A nanobody against a Streptomyces helix-turn-helix protein

The target is a helix-turn-helix domain-containing protein from Streptomyces, and the sequence used may be just one domain of it. Its site is an acidic helical face bearing a tryptophan, bordered by basic residues on a strand and the C-terminal tail. All structures and outcomes here are computed, and none has been tested in the laboratory.

Target: MSVHLLFAAADLSPRQVTPLQKLALMKIADSADDQTRISTPTLQRIASWAGVSENQADEIVWELAESGLLAVDRHEDEVSYRVFPDGVPSLRHR

Starting nanobody: EVQLVESGGGVVQPGGSLRLSCVASRITVSLTPMAWYRQTPGNQRDWLATIWKTGKLVYADSVKGRFTVSRDNAKNTVYLQMNSLRPEDTALYYCRDERRGYWGQGTLVTVSS

Backbone model:
Amino acid sequence: MSVHLLFAAADLSPRQVTPLQKLALMKIADSADDQTRISTPTLQRIASWAGVSENQADEIVWELAESGLLAVDRHEDEVSYRVFPDGVPSLRHR
Amino acid sequence: EVQLVESGGGVVQPGGSLRLSCVASRITVSLTPMAWYRQTPGNQRDWLATIWKTGKLVYADSVKGRFTVSRDNAKNTVYLQMNSLRPEDTALYYCRDERRGYWGQGTLVTVSS
């Protein structure tokens, strides 16, 4: 859990994220390790937090990845996230 | 099932150019982030470039300025234009649907004199 990353996500402007994108990112940031930025919430937990379906949560996750606020790391059946609500870019995002 | 079929690989001299194609079926390339990777024997696949559904292009530093990604939505195809090729660009080149994790079979590029 990272209070720093959670508040950085909460402070994003309406020009950077929609309300649902912000809620999803806040959940991912809430579950993140403060030093590594790595977060492993289930898609179900993200969806529940944001008040959307799992399909909508999946779409939101990839919108956040495109904008550089999130990196998605897939290995076989495992998904992890790295969260950048404070503007430090992911390795695969620019 | 999703299929990604790369083509356009071959043998080229240093300084030469090649254009790779990735034809997709059962996904729409304009609706998912598509990426190019390459792999040498015994190594992990290296990310090269991504084209996002918005059209945003992102490149690895190692190929920025030499490689260009584009897509043709009517043909459901993503391209990798490779210029100023070097021997270290010799690899098996793959396209990938980044969201779903599907890989193509790869197309071999060999850069040698």
């Amino acid at each position: 859990m990272s209070v720093h990353l959670l508040f950085a996500a909460a402070d994003l402007s309406p020009r950077q994220v929609t309300p649902l994108q912000k809620l999803a990112l806040m959940k991912i940031a809430d579950s993140a390790d403060d030093q590594t930025r790595i977060s492993t919430p289930t898609l179900q937990r993200i969806a529940s937090w944001a008040g959307v379906s799992e399909n909508q949560a999946d779409e939101i996750v990839w919108e956040l990845a495109e904008s550089g606020l999130l990196a998605v790391d897939r290995h076989e059946d495992e998904v992890s996230y790295r969260v950048f609500p404070d503007g430090v870019p992911s390795l695969r995002h620019r | 099932e999703v299929q990604l079929v790369e083509s356009g690989g071959g043998v080229v001299q240093p300084g030469g150019s090649l254009r790779l194609s990735c034809v997709a079926s059962r996904i729409t390339v304009s609706l998912t982030p598509m990426a190019w990777y390459r792999q040498t024997p015994g190594n992990q696949r290296d990310w090269l470039a991504t084209i996002w559904k918005t059209g945003k292009l992102v490149y690895a530093d190692s190929v920025k300025g030499r490689f260009t990604v584009s897509r043709d939505n009517a043909k459901n195809t993503v391209y990798l234009q490779m210029n100023s090729l070097r021997p270290e660009d010799t690899a098996l080149y793959y396209c990938r649907d980044e969201r779903r994790g599907y890989w193509g079979q790869g197309t071999l590029v060999t850069v040698s004199s």

Numbering is sequential along each chain and follows no antibody scheme. At the outset, the binder's Pro33 in CDR1 rests on target Trp62. In CDR2, Trp52 lies against target Ala65 and Glu66, Lys53 forms a salt bridge with Glu59, and Thr54 hydrogen-bonds to Glu66. Arg99 in CDR3 pairs with target Asp58 and Glu59, leans on Trp62 and bonds through its backbone to Arg74. Each step makes substitutions in the incumbent, the best binder so far, and is judged against it.

The first step, W52F with E98T, scores below the starting design. Binder Trp52 covers target Ala65 and Glu66, while Glu98 only grazes Trp62 and Arg74. The variant has no reliable placement on the target. A smaller ring and a lost negative charge are both possible causes.

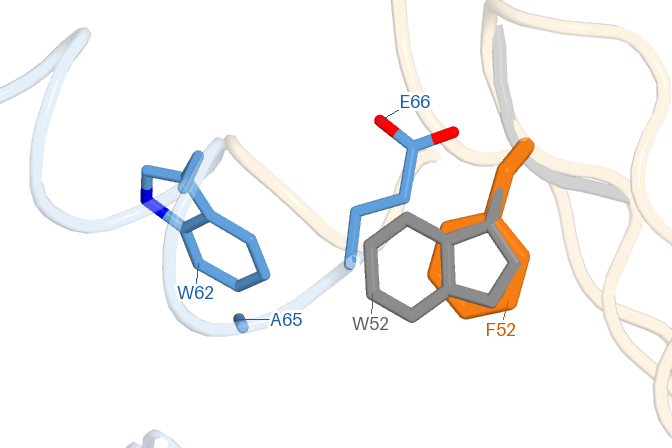
W52F overlaid on the earlier pose near target Trp62, Ala65 and Glu66, with the old side chain gray, the new one orange and target residues blue. Here and below, any dashes link polar atoms that lie close in one sampled model; the text counts only contacts that most of the models share.

R99K is disfavored by the calculation. The arginine's salt bridges to target Asp58 and Glu59 give way to an uncertain pose. Since lysine keeps the charge, the position probably needs the broad, flat guanidinium group, which can donate several hydrogen bonds and lie against a ring such as Trp62.

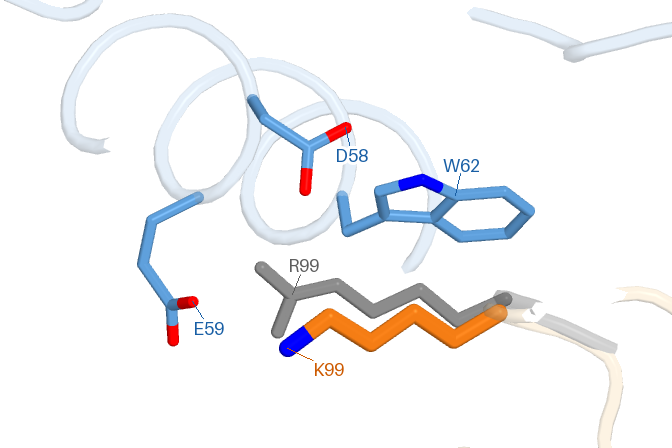
R99K overlaid on the earlier pose, with target Asp58, Glu59 and Trp62.

T54Y with E98W is predicted to impair binding. Large aromatics replace both the threonine bonded to target Glu66 and the glutamate near Trp62 and Arg74. No dependable pose results, and either added bulk or lost polar groups could be responsible.

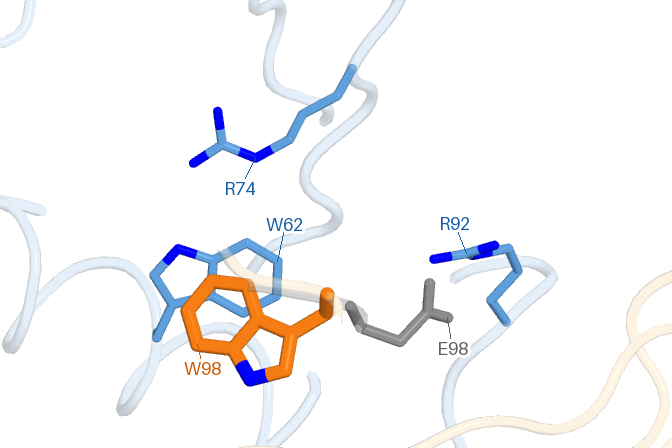
E98W overlaid on the earlier pose, with target Trp62, Arg74 and Arg92.

P33V with W52Y scores above the starting design and becomes the incumbent. Valine takes over proline's contact with target Trp62, and tyrosine takes over tryptophan's with Ala65 and Glu66. The partners are unchanged, and binder Arg96 now approaches the like-charged target Arg74, so the contacts do not explain the gain. Neither substitution can be credited alone.

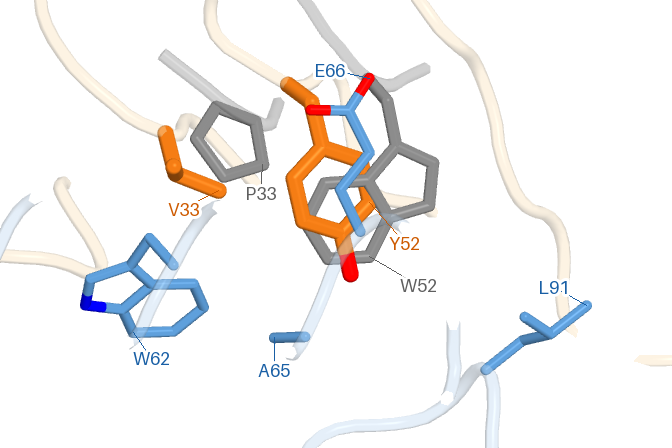
W52Y and P33V, with target Trp62, Ala65, Glu66 and Leu91.

K53N with E98D falls far below the new incumbent. There, binder Lys53 only brushes target Glu59, but Glu98 packs against Trp62 and His93 and hydrogen-bonds to the histidine. The variant cannot be placed with confidence. Aspartate may be too short for these contacts, and asparagine removes a positive charge facing an acidic helix.

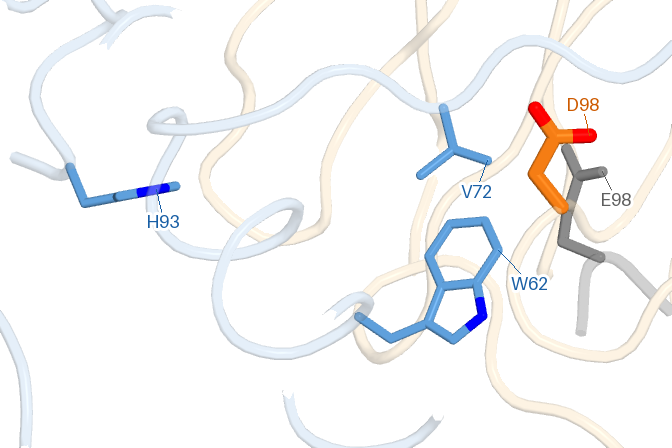
E98D, with target Trp62, Val72 and His93.

V33W with E98D is likewise predicted to be very harmful, and its pose is unresolved. Besides shortening binder Glu98 again, it puts a bulky indole where valine meets target Trp62. Crowding is plausible, though the two effects cannot be separated.

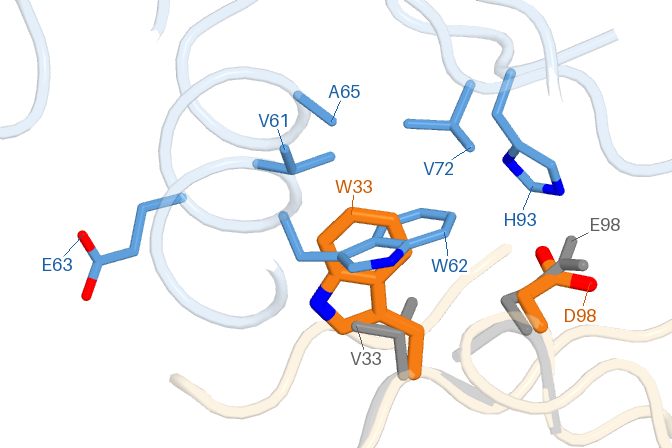
V33W and E98D overlaid on the earlier pose, with target Val61, Trp62, Glu63, Ala65, Val72 and His93.

The calculation strongly disfavors Y52F with T54R. The binder gives up the hydroxyl of the ring lying on target Ala65 and Glu66, along with the threonine that bonds to Glu66. Arginine might seem a natural partner for that glutamate, yet no convincing pose emerges, and either substitution may be the cause.

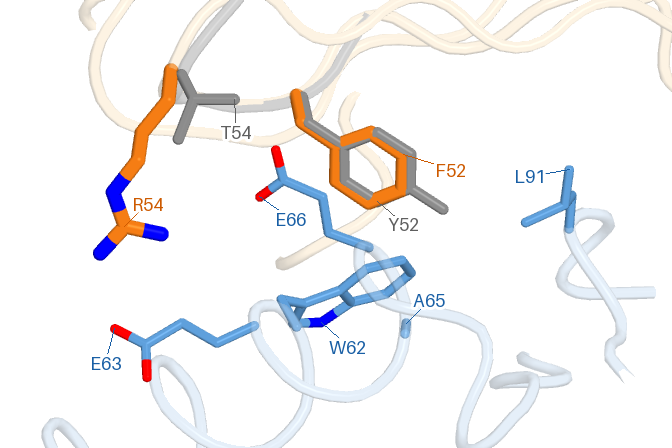
Y52F and T54R overlaid on the earlier pose, with target Trp62, Glu63, Ala65, Glu66 and Leu91.

V33I with G101D scores far lower, again without a trustworthy pose. Isoleucine enlarges the side chain against target Trp62. Aspartate replaces a CDR3 glycine that scarcely reaches target Arg74, offering a complementary charge but restricting the backbone, which may matter to the loop's shape.

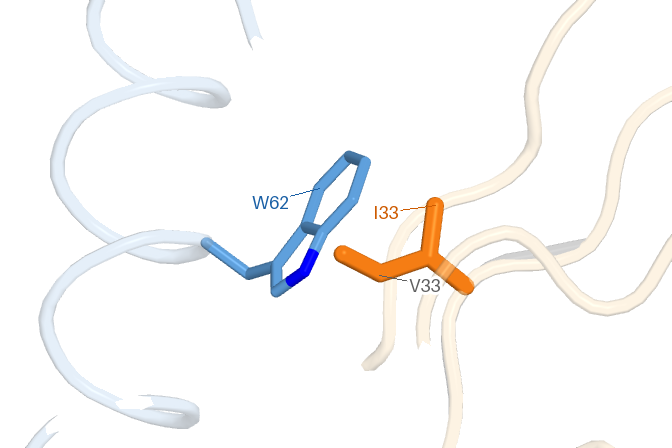
V33I overlaid on the earlier pose, with target Trp62.

A35L with V58L is predicted to impair binding severely. Neither original binder residue touches the target consistently, so lost contacts do not explain why the pose becomes uncertain. The larger side chains may disturb the nanobody's own packing.

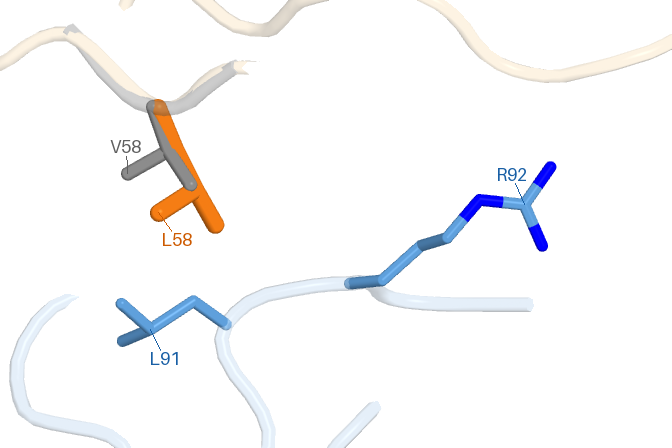
V58L overlaid on the earlier pose, with target Leu91 and Arg92.

T54K with V58D is favored by the calculation, and both are carried forward. Binder Lys54 packs on target Glu66 and bonds to it through the backbone, and the backbones of Gly55 and Lys56 join in. A turn presenting several amide groups is a classic way to hold a carboxylate, and a nearby positive charge should suit it. The binder's new Asp58 touches target Leu91, where valine had no steady partner. Binder Arg99 trades its backbone bond to Arg74 for a bond to the backbone of target Asn55. The gain belongs to the pair.

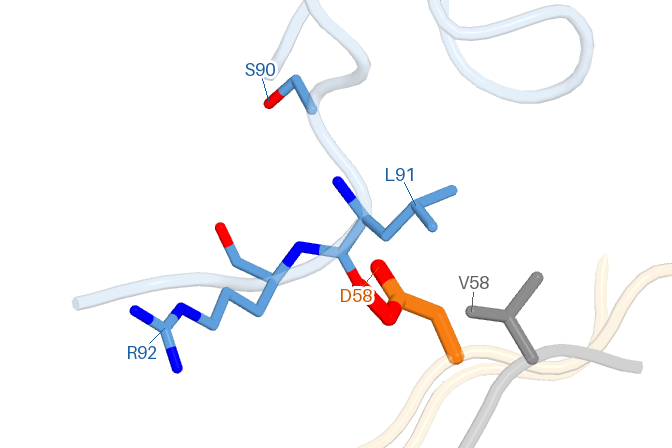
V58D, with target Ser90, Leu91 and Arg92.

R96W with R99K scores far below this incumbent. Tryptophan packs on target Arg74, replacing a close approach of like charges. Lys99, however, makes only a salt bridge to target Glu59, whereas arginine engaged Asn55, Asp58, Glu59 and Trp62. The pose shifts, parting binder Asp58 from target Leu91 and binder Asp61 from target Arg92. The earlier result for R99K alone makes lysine the likelier culprit, without clearing the tryptophan.

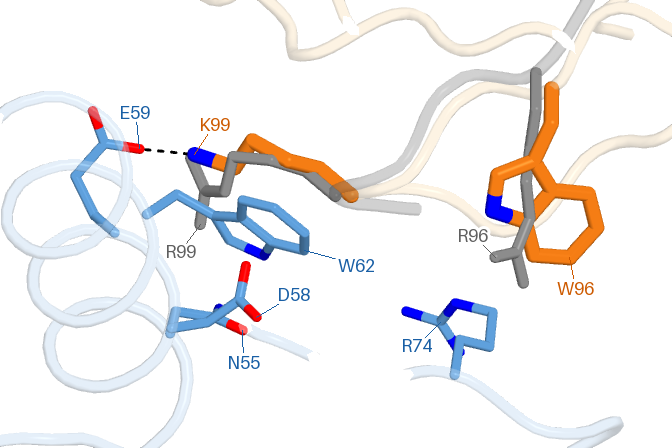
R99K and R96W, with target Asn55, Asp58, Glu59, Trp62 and Arg74.

Y52E is predicted to be highly harmful and leaves no reliable pose. The incumbent's tyrosine spans target Trp62, Ala65 and Glu66. Glutamate removes that aromatic surface and brings a negative charge toward Glu66, both probably costly.

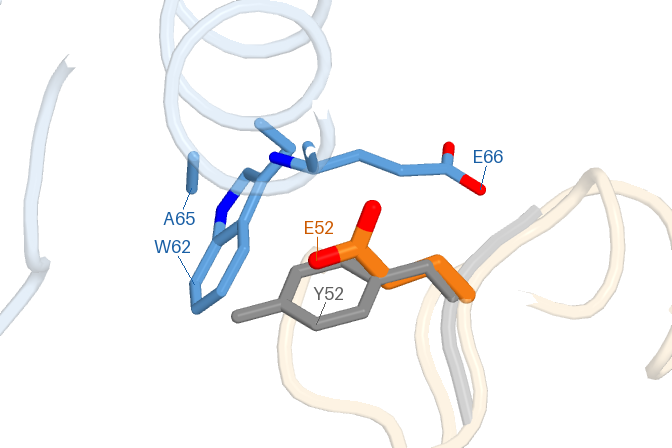
Y52E overlaid on the earlier pose, with target Trp62, Ala65 and Glu66.

V33I on its own is strongly disfavored. Isoleucine still meets target Trp62, and binder Arg96 now packs on Arg74. But the binder loses its contacts with Leu91 and Arg92 in the target's tail, and Arg99 no longer packs on target Asp58. One extra methylene apparently changes how the whole binder sits, suggesting a tight fit at position 33.

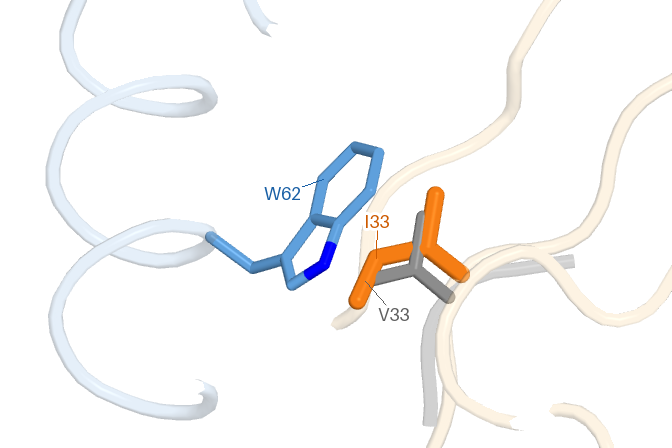
V33I, with target Trp62.

K53N with R99Y scores far below the incumbent and yields no credible pose. It removes two binder cations, Lys53 paired with target Glu59 and Arg99 paired with target Asp58. Neutral replacements presumably leave this acidic stretch without adequate partners.

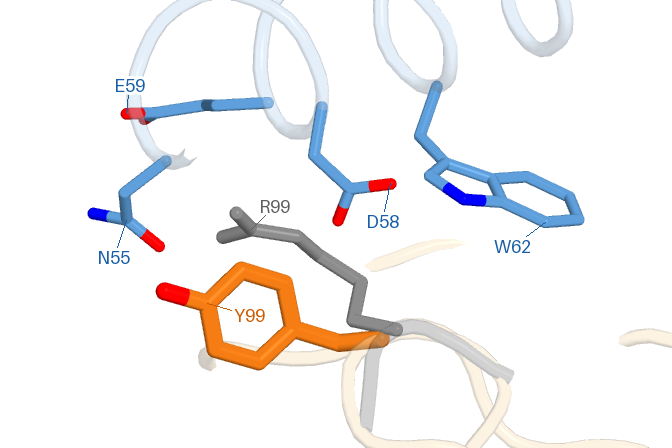
R99Y overlaid on the earlier pose, with target Asn55, Asp58, Glu59 and Trp62.

V33I with Y52F is predicted to weaken binding greatly. Isoleucine stays on target Trp62, while phenylalanine keeps Ala65 and Glu66 but loses tyrosine's contact with Trp62. Binder Gly55 releases Glu66, and the contacts with target Leu91 and Arg92 disappear. Because V33I alone is already very costly, this says little about the missing hydroxyl.

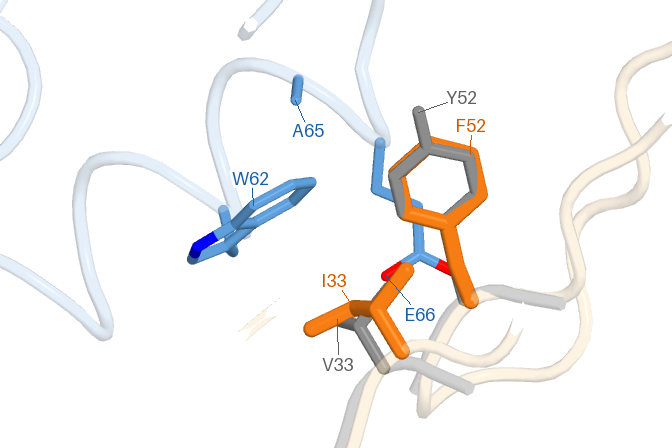
Y52F and V33I, with target Trp62, Ala65 and Glu66.

The calculation heavily disfavors Y59H with R99Y. Binder Tyr59 only skims target Leu91 and Arg92, and histidine makes no lasting contact. Tyr99 packs on target Glu59 and Trp62 but lacks arginine's bonds to Asn55 and Asp58. The pose moves, breaking the salt bridge of binder Lys53 and the contacts with the tail. Packing alone seems insufficient at position 99, although the histidine may contribute to the loss.

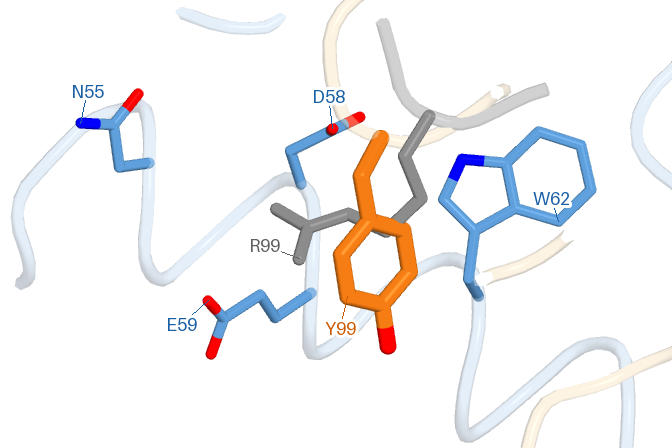
R99Y, with target Asn55, Asp58, Glu59 and Trp62.

Y52V scores far lower, with no settled pose. Valine is hydrophobic but probably too short to cover target Trp62, Ala65 and Glu66 as tyrosine does. Together with Y52E, this points to a need for the ring's size and shape.

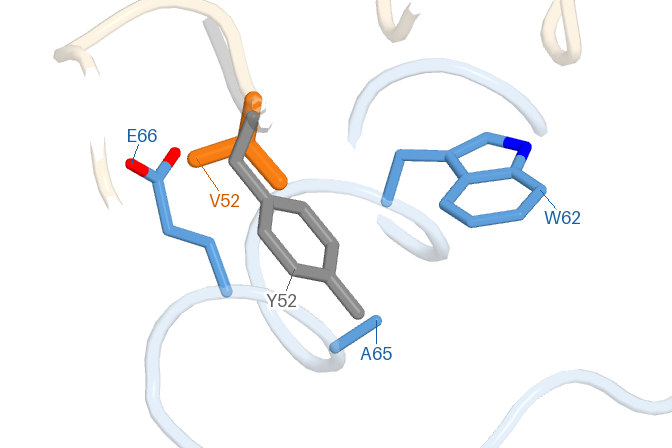
Y52V overlaid on the earlier pose, with target Trp62, Ala65 and Glu66.

K54H with K56H is predicted to be very damaging to binding. Both binder lysines pack on target Glu66 and bond to it through their backbones, and Lys56 also bonds to its main chain. With histidines, the placement becomes doubtful. These shorter, mostly neutral rings may weaken the attraction or distort the turn.

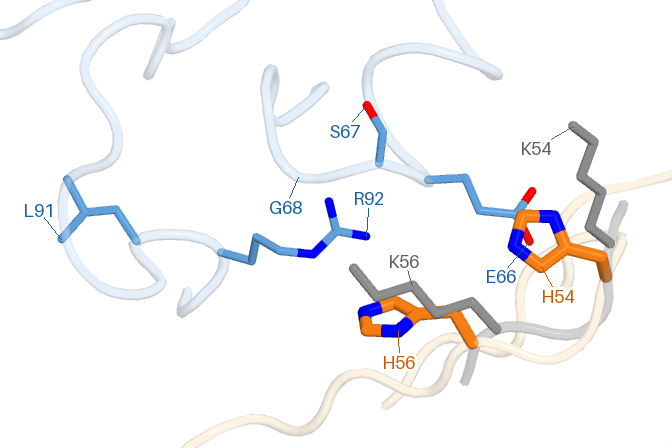
K56H and K54H, with target Glu66, Ser67, Gly68, Leu91 and Arg92.

R96Y is predicted to improve binding and is kept. Binder Arg96 stood close to the like charge of target Arg74, whereas tyrosine packs against that arginine and hydrogen-bonds to it. Replacing repulsion with a ring and a hydroxyl is the likely benefit. Framework Gln44 also gains contact with target Glu76. The variant comes out ahead despite losing the salt bridge from binder Asp61 to target Arg92 and the backbone bond from binder Glu98 to Arg74.

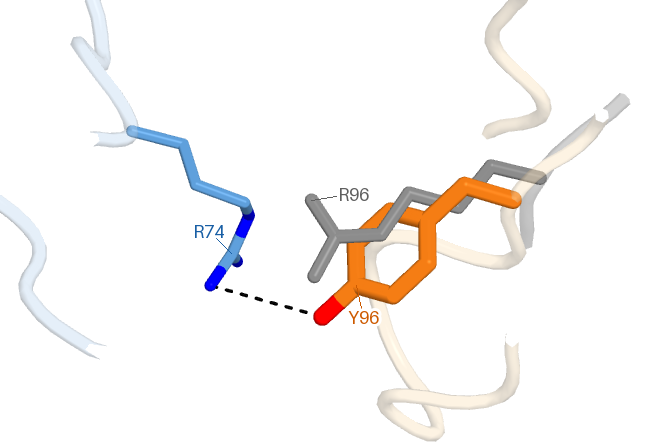
R96Y, with target Arg74.

The best design overall carries P33V, W52Y, T54K, V58D and R96Y. It scores far above the start, though its modelled interface is only moderately confident.

Final nanobody: EVQLVESGGGVVQPGGSLRLSCVASRITVSLTVMAWYRQTPGNQRDWLATIYKKGKLDYADSVKGRFTVSRDNAKNTVYLQMNSLRPEDTALYYCYDERRGYWGQGTLVTVSS

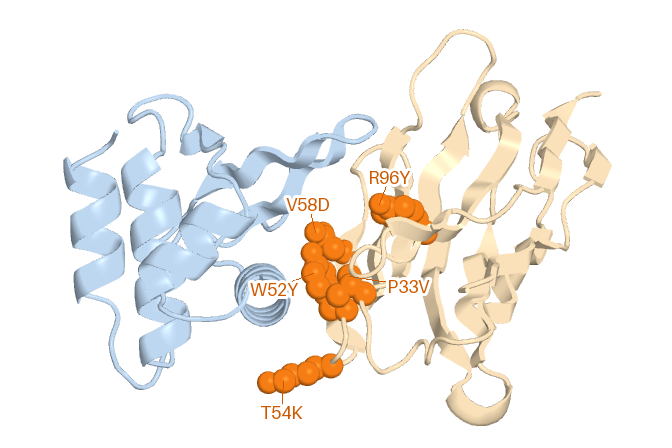
The final complex, with the target pale blue, the binder pale orange and the side chains that differ from the start as orange spheres.

The predictions favor a binder that fits closely around target Trp62 and meets the surrounding acids with cations and hydrogen-bond donors. Binder position 33 suits compact valine, with even isoleucine disfavored. Position 52 suits tyrosine across Trp62, Ala65 and Glu66, and does poorly with valine or glutamate. Position 99 calls for arginine, which engages target Asn55, Asp58, Glu59 and Trp62 together, and every variant with lysine or tyrosine there scores lower.

At target Arg74, the calculation prefers tyrosine to another arginine at binder position 96, with Glu98 supplying a salt bridge. Evidence for keeping Glu98, Lys53 opposite target Glu59, and the Lys54, Gly55 and Lys56 turn around target Glu66 comes from paired substitutions and modelled contacts, so it is less specific, as is the case for binder Asp58. The predictions argue against extra bulk at position 33, loss of the ring at 52, and removal of the positive charges that face the acidic helix.